Biochemist: The target is a phage baseplate plug family protein, possibly a single domain of it, and its partner is an 89-residue minibinder.

Target sequence: MKSYVVPMSVEGSAYFTQTVNLSGQAFSFRFLWNERDQHFYMDVETTDGKKNSVKLVPNNALLGKSSVTDLGDFYLLSQDSSADPEKIEYSQYGSVWNLYWIPFDQEE

Starting binder: MKLENNDPEFQIFTQEGISRKTGKPYKATVVYAFLEDDGIVRPIYIGRFSEYDEAIKKLEELLEEYKDNEENRRIIRRAIRELERLRRQ

Co-folded model of the target and the binder:
């Protein structure tokens, strides 16, 4: 499955913004750590729209149906088979659990 | 689910944020290189830098670590050249 890593180096930040190009589309991100529920949330915006307060949970399509884009979705995934999706921690975002952009168009 | 890496060779972008420990704002250049290690291409977080020259120095140090990997060295050199281009702007 064709995928693109969304750079997410938390490195002691509780809040950060960045704009990156993924598969030719520009995405503006805002990442926010929620101390109460111990998850990062993201706001994401393209020229087509935005979606706010997306909770970054493992193994789920994070946008679903939205006006941000119709070209793909984001997934928080781990390549470590021992990673526990029920026990994600601050330091694991961008290391054990990586945010991926996965386009719907998987043709070569 | 198995992922096929289709990432660029490197990414350079601006990050603005707030330190969790100090509460102080920052604006920095972030650099990633997508390098091969043991047959697997992985995102290598080069760092978060306040100055282009710091990022360049870090990548030059990384060249010494990859002296036996010509493809990784090519990618690192391309990232350095892009940083030099950005510095001139």
């Amino acid at each position: 499955m064709k995928s693109y890593v969304v750079p997410m180096s938390v490195e002691g930040s509780a809040y950060f913004t960045q704009t990156v190009n993924l598969s030719g589309q520009a995405f503006s991100f805002r990442f926010l750590w929620n101390e109460r529920d111990q998850h990062f949330y993201m706001d994401v915006e393209t020229t087509d729209g935005k979606k706010n307060s997306v909770k970054l949970v493992p193994n789920n399509a994070l946008l679903g149906k939205s006006s941000v884009t119709d070209l793909g979705d984001f997934y928080l995934l781990s390549q470590d088979s021992s990673a526990d999706p029920e026990k994600i921690e601050y330091s694991q975002y961008g290391s054990v659990w990586n945010l991926y952009w996965i386009p719907f168009d998987q043709e070569e | 689910m198995k992922l096929e890496n289709n990432d660029p060779e490197f990414q350079i972008f601006t990050q603005e944020g707030i330190s969790r420990k100090t509460g102080k704002p920052y604006k920095a250049t972030v650099v990633y290189a997508f390098l091969e290690d043991d047959g697997i291409v992985r995102p290598i977080y080069i760092g978060r830098f306040s100055e282009y020259d710091e990022a360049i120095k870090k990548l030059e140090e990384l060249l010494e670590e990859y002296k036996d990997n010509e493809e990784n060295r090519r990618i690192i050199r391309r990232a350095i050249r892009e940083l030099e281009r950005l510095r001139r702007q």

Where is the site?

Structural biologist: Mostly along the target's N-terminal strands and the loop between them, which includes S9 to A14. Every structure and outcome here is computed, not measured.

Biochemist: Mutations are in the binder, and each round is compared with the reference, the best design so far. What does R20L do to target engagement?

Structural biologist: Probably little. This loop position loses its salt bridge to target E35, but leucine keeps the backbone hydrogen bond to G12 and still lies against S13, A14 and Y90. The charge seems dispensable. The reference stays.

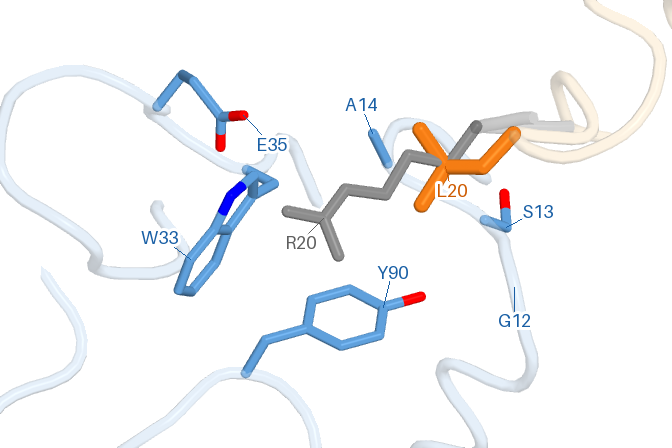
R20L near target G12, E35 and Y90, with the old side chain gray, the new one orange and target residues blue. These views use one predicted model apiece and draw its polar contacts as dashes; a bond that most other predictions lack is treated as absent in the text.

Biochemist: Does Q15M loosen the binder's hold?

Structural biologist: Yes, the predicted hold is far weaker. Q15, on the first strand, rests against target F16 and hydrogen-bonds to Q18. Methionine lacks the amide, which may explain the loss, though the variant cannot be placed reliably.

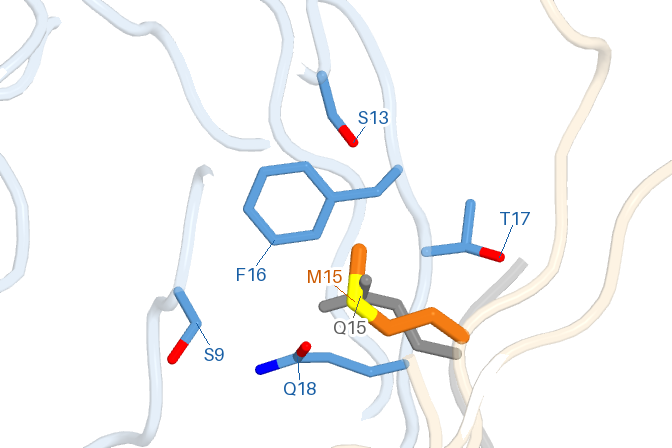
Q15M laid onto the earlier pose, near target F16 and Q18.

Biochemist: Is binding preserved in L3W+Q15E?

Structural biologist: No, predicted binding falls sharply, with no trustworthy pose. L3, in the binder's N-terminal loop, sits against target S3, L77 and Y100, where tryptophan may be too bulky. Glutamate at 15 adds charge and removes a hydrogen-bond donor. Either could be responsible.

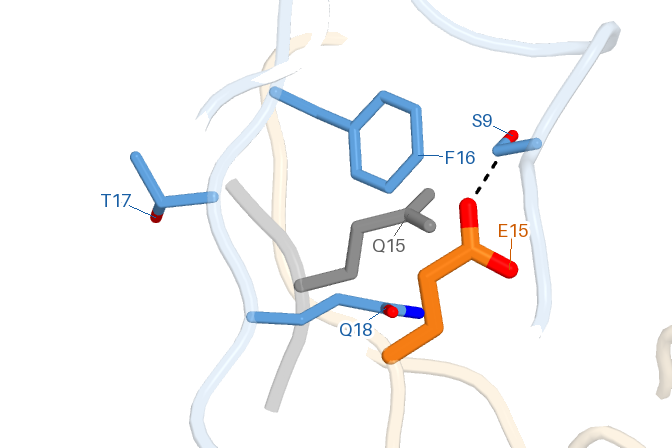
Q15E beside target F16, T17 and Q18.

Biochemist: Does R20Y match, exceed or fall short of the reference?

Structural biologist: It is predicted to fall short, and its placement is uncertain. Leucine does without the salt bridge to target E35, so I suspect the rigid ring fits poorly beside target A14 and Y90.

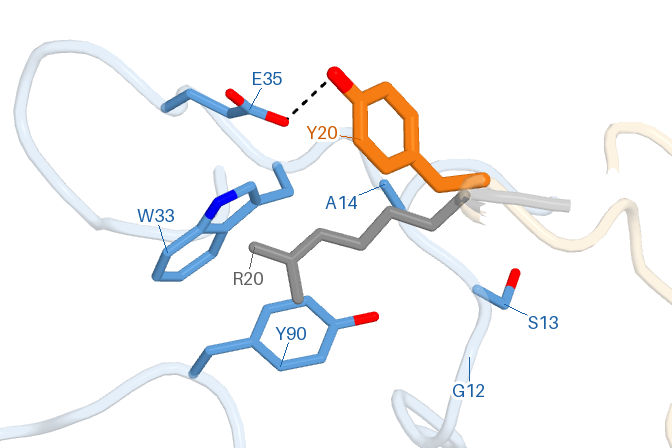
R20Y near target A14, E35 and Y90.

Biochemist: What do you expect from L3K+E4D?

Structural biologist: Probably much weaker engagement. Lysine puts a charge where leucine meets target L77 and Y100, and aspartate shortens a residue whose backbone pairs with target M1 and S3. Without a dependable pose or separate variants, I cannot assign the blame.

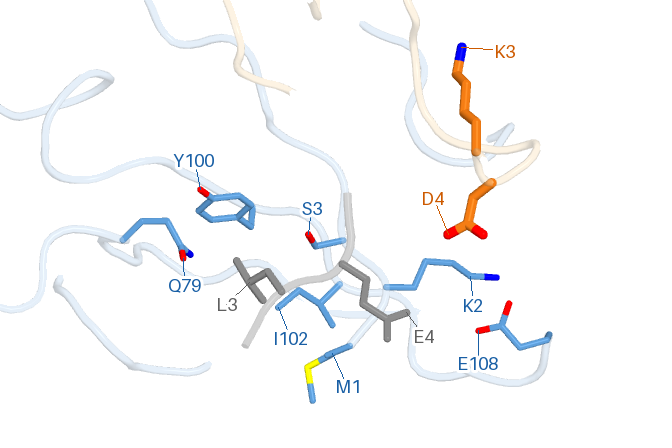
L3K+E4D laid onto the earlier pose, near target M1, S3 and Y100.

Biochemist: Does F13V weaken the hold?

Structural biologist: No, the modelled hold is firmer, and this becomes the reference. On the first strand, valine gives up target P7 but keeps Q18 and V20. Binder N6, Q11 and Q15 gain hydrogen bonds to the target backbone at S3, V5 and S9, respectively. Perhaps the smaller side chain, well suited to strands, lets the chains settle closer.

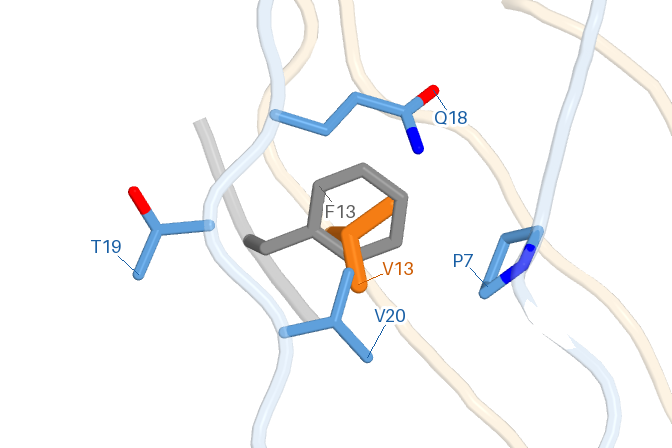
F13V beside target P7, Q18 and V20.

Biochemist: Does binding survive R20N?

Structural biologist: Yes, it is essentially preserved in the prediction, so the reference stays. Asparagine loses target E35 and Y90 but hydrogen-bonds to the A14 backbone. Binder I18 gains a bond to target S13, while the N-terminal loop loses bonds to target M1 and S3. These changes may cancel.

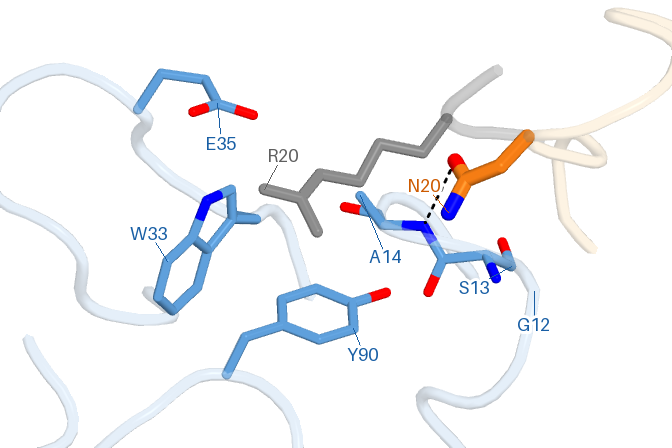
R20N near target G12, S13 and A14.

Biochemist: How does N6W+Q15L compare with the reference?

Structural biologist: Its computed binding falls far short, and no clear pose emerges. Both mutations replace hydrogen-bonding amides with hydrophobic groups: N6 bonds to target S3, and Q15 to target S9 and Q18. That fits a need for glutamine at 15, but tryptophan may contribute.

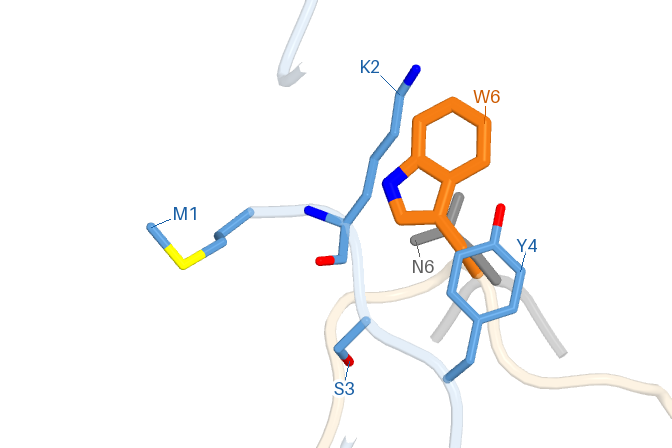
N6W laid onto the earlier pose, near target K2, S3 and Y4.

Biochemist: Predict the consequence of E16N.

Structural biologist: Probably no real change in engagement, and it is not kept. This first-strand residue still pairs with the backbone of target T17, although another hydrogen bond to T17 goes. Main-chain pairing plausibly makes the side chain less important.

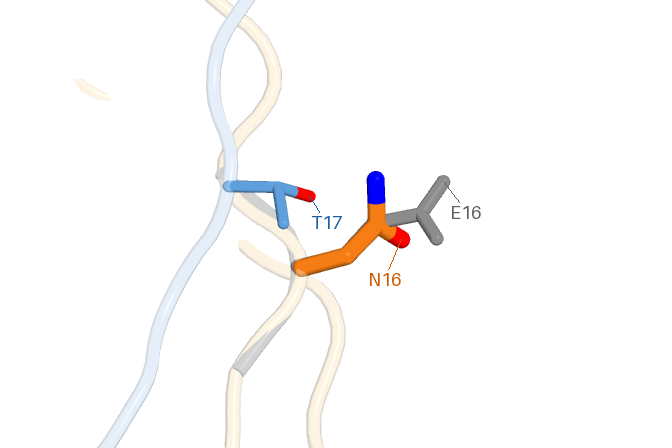
E16N beside target T17.

Biochemist: Does E4R+E16Q+R42I+R48F reduce the hold?

Structural biologist: No, the predicted hold is about the same, and the reference stands. R4 gains a salt bridge to target E108, and Q16 keeps its pairing with target T17. On the third strand, I42 settles against target Q79, while F48 still touches target S9 and E11 but loses arginine's hydrogen bonds and salt bridge. Gains may offset losses.

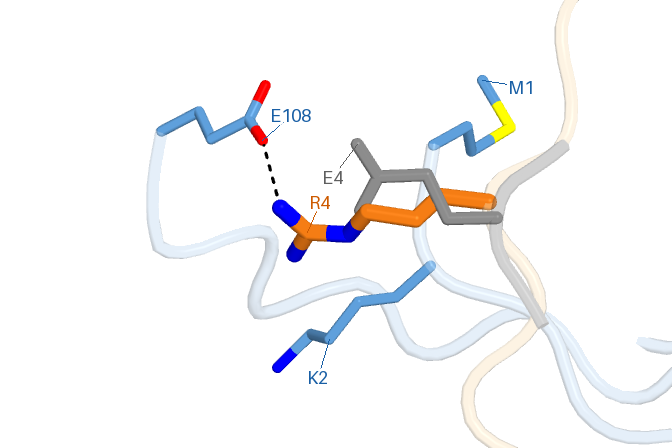
E4R near target M1, K2 and E108.

Biochemist: Is binding preserved in E4D+N6Q+D7N+Y45F?

Structural biologist: Preserved and greatly improved, by prediction, making this the reference. The binder repositions: residues 4, 6 and 7 lose stable contact with the target's first strand region, and residues 1 to 3 release target M1. On the third strand, F45 still touches target S9 but lacks the hydroxyl for bonding to S9 and E11. Meanwhile, binder Q11 gains target N21, and binder F34 gains P7. Releasing the N-terminal loop may permit a better fit, but no single mutation can be credited.

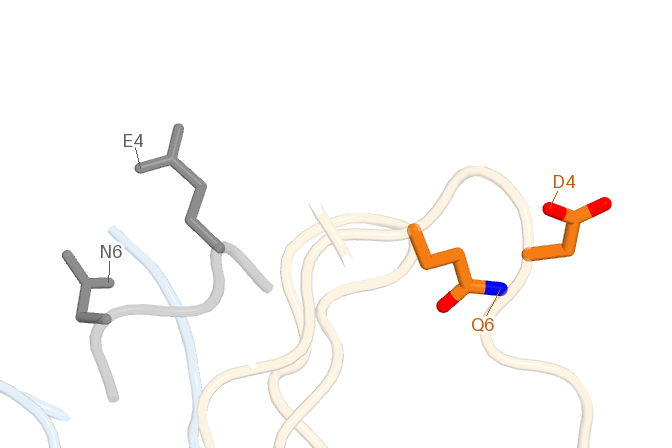
E4D+N6Q with the old binder laid onto the new pose and no target residue close enough to draw.

Biochemist: Does Q6N+R20N match, exceed or fall short of that reference?

Structural biologist: It exceeds it in predicted binding, and both mutations carry forward. Position 6 remains disengaged. N20 trades the salt bridge with target E35 for hydrogen bonds to Y90 and the backbones of E11 and A14. The contacts point to N20, perhaps better placed in this pose, but R20N alone is neutral in the earlier background and is not isolated here.

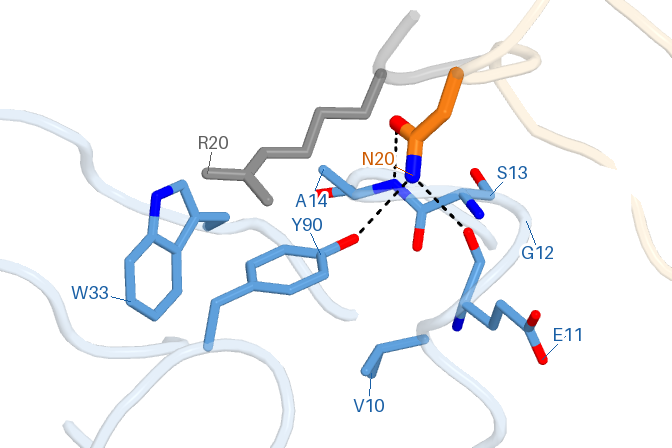
R20N near target E11, G12, A14 and Y90.

Biochemist: What happens to engagement with Q11E+E16Q+Y26R+F34H?

Structural biologist: It is probably far weaker. Position 11 loses its hydrogen bond to target N21. On the second strand, R26 loses tyrosine's contact with target S13, and H34 leaves the nonpolar surface of target P7 and L22. Q16 still pairs with target T17, but the binder moves and its N-terminus returns to target M1. Any of these losses could matter.

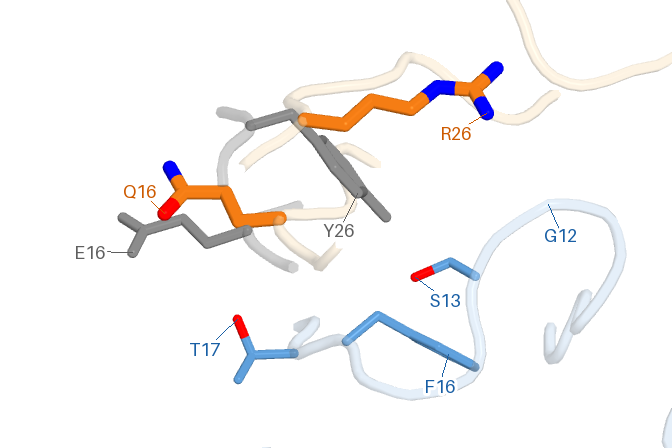
E16Q+Y26R near target G12, S13 and T17.

Biochemist: Does E16N+Y32F loosen the hold?

Structural biologist: Yes, severely in the model. Without its hydroxyl, second-strand residue 32 loses the hydrogen bond to target Q18 and lies against P7, M8 and S9 in an altered pose. N16 keeps its bonds to target T17. Since E16N alone is tolerated in an earlier reference, Y32F is the likelier cause.

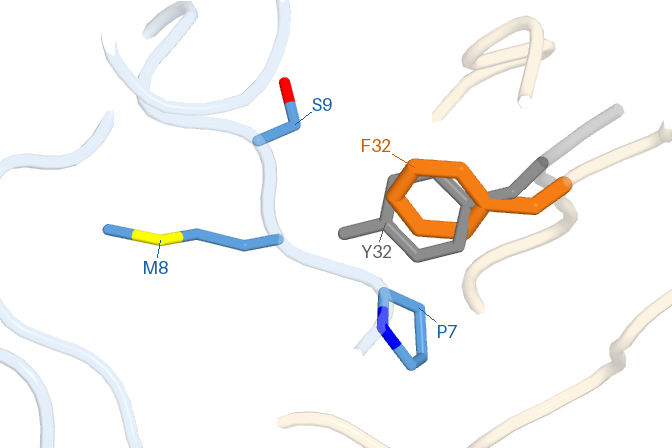
Y32F with the old binder laid onto the new pose, near target P7, M8 and S9.

Biochemist: Is binding maintained in T14L+E16Q+E36K+V41P?

Structural biologist: No, it is predicted to drop. Position 14 only grazes the target either way, and Q16 keeps its backbone pairing. Reversing the charge at 36 removes a salt bridge to target K2. V41 pairs with the backbones of target S3 and V5, whereas proline, lacking an amide hydrogen, disengages as the binder moves. Both losses are plausible causes.

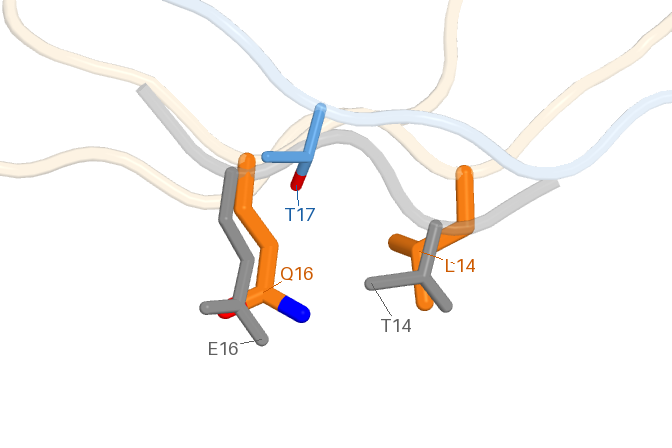
T14L+E16Q beside target T17.

Biochemist: Where does E16F+N20R+V41D+R42H stand against the reference?

Structural biologist: Far short in predicted binding, with a changed pose. D41, a poor strand former, loses the pairing with target S3 and V5, and H42 loses the hydrogen bond to target Q79. R20 regains target E35 at the expense of asparagine's bonds, while F16 still pairs with target T17. Disrupting the third strand may matter most, but the effects are not separated.

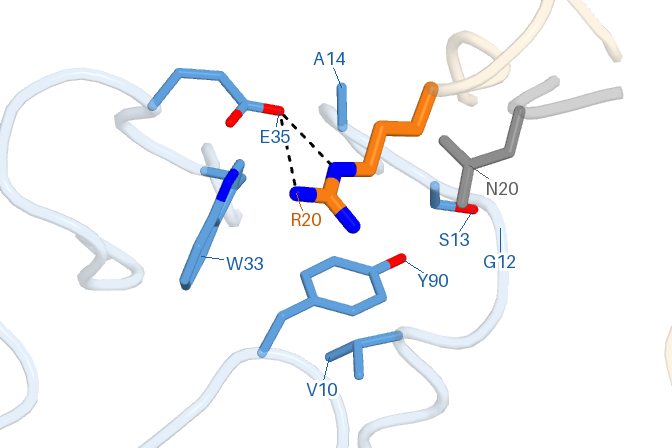
N20R near target G12, E35 and Y90.

Biochemist: Which design comes out best overall?

Structural biologist: The one from the Q6N+R20N round, predicted to bind far better than the start. It carries E4D+D7N+F13V+R20N+Y45F, with position 6 back to asparagine.

Final binder: MKLDNNNPEFQIVTQEGISNKTGKPYKATVVYAFLEDDGIVRPIFIGRFSEYDEAIKKLEELLEEYKDNEENRRIIRRAIRELERLRRQ

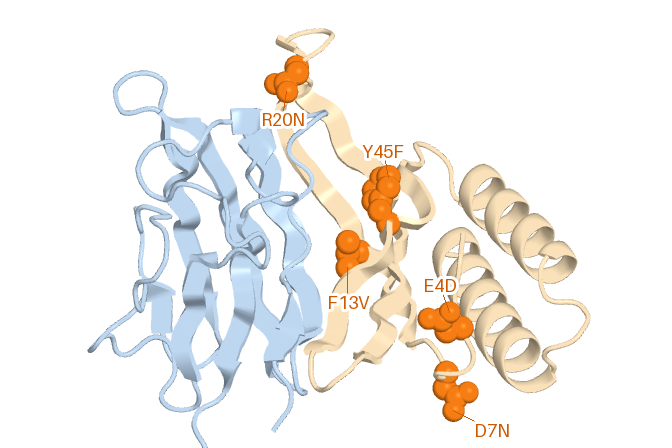
The final complex, with the target pale blue, the binder pale orange and side chains that differ from the start as orange spheres.

Biochemist: What does this target want from a binder?

Structural biologist: The predictions favor backbone pairing along two target strands: binder E16 and I18 with target T17 and Y15, and binder G39 and V41 with target S3 and V5. Position 16 tolerates some polar substitutions, whereas 41 appears to want a nonpolar strand former.

Around that pairing, they favor binder amides at 11, 15 and 20, which reach target N21, Q18 and the loop around G12, respectively. They also favor compact valine at 13, tyrosine at 32 to bond with target Q18, phenylalanine at 34 against target P7 and L22, and an acid at 36 facing target K2.

They disfavor replacing Q15, putting tyrosine at 20, and putting proline or aspartate at 41. Once the binder's N-terminus has left target M1, every variant that brings it back fares worse. The preferences for valine at 13, against methionine at 15 and against tyrosine at 20 rest on single mutations; the others are inferred from contacts and combined changes.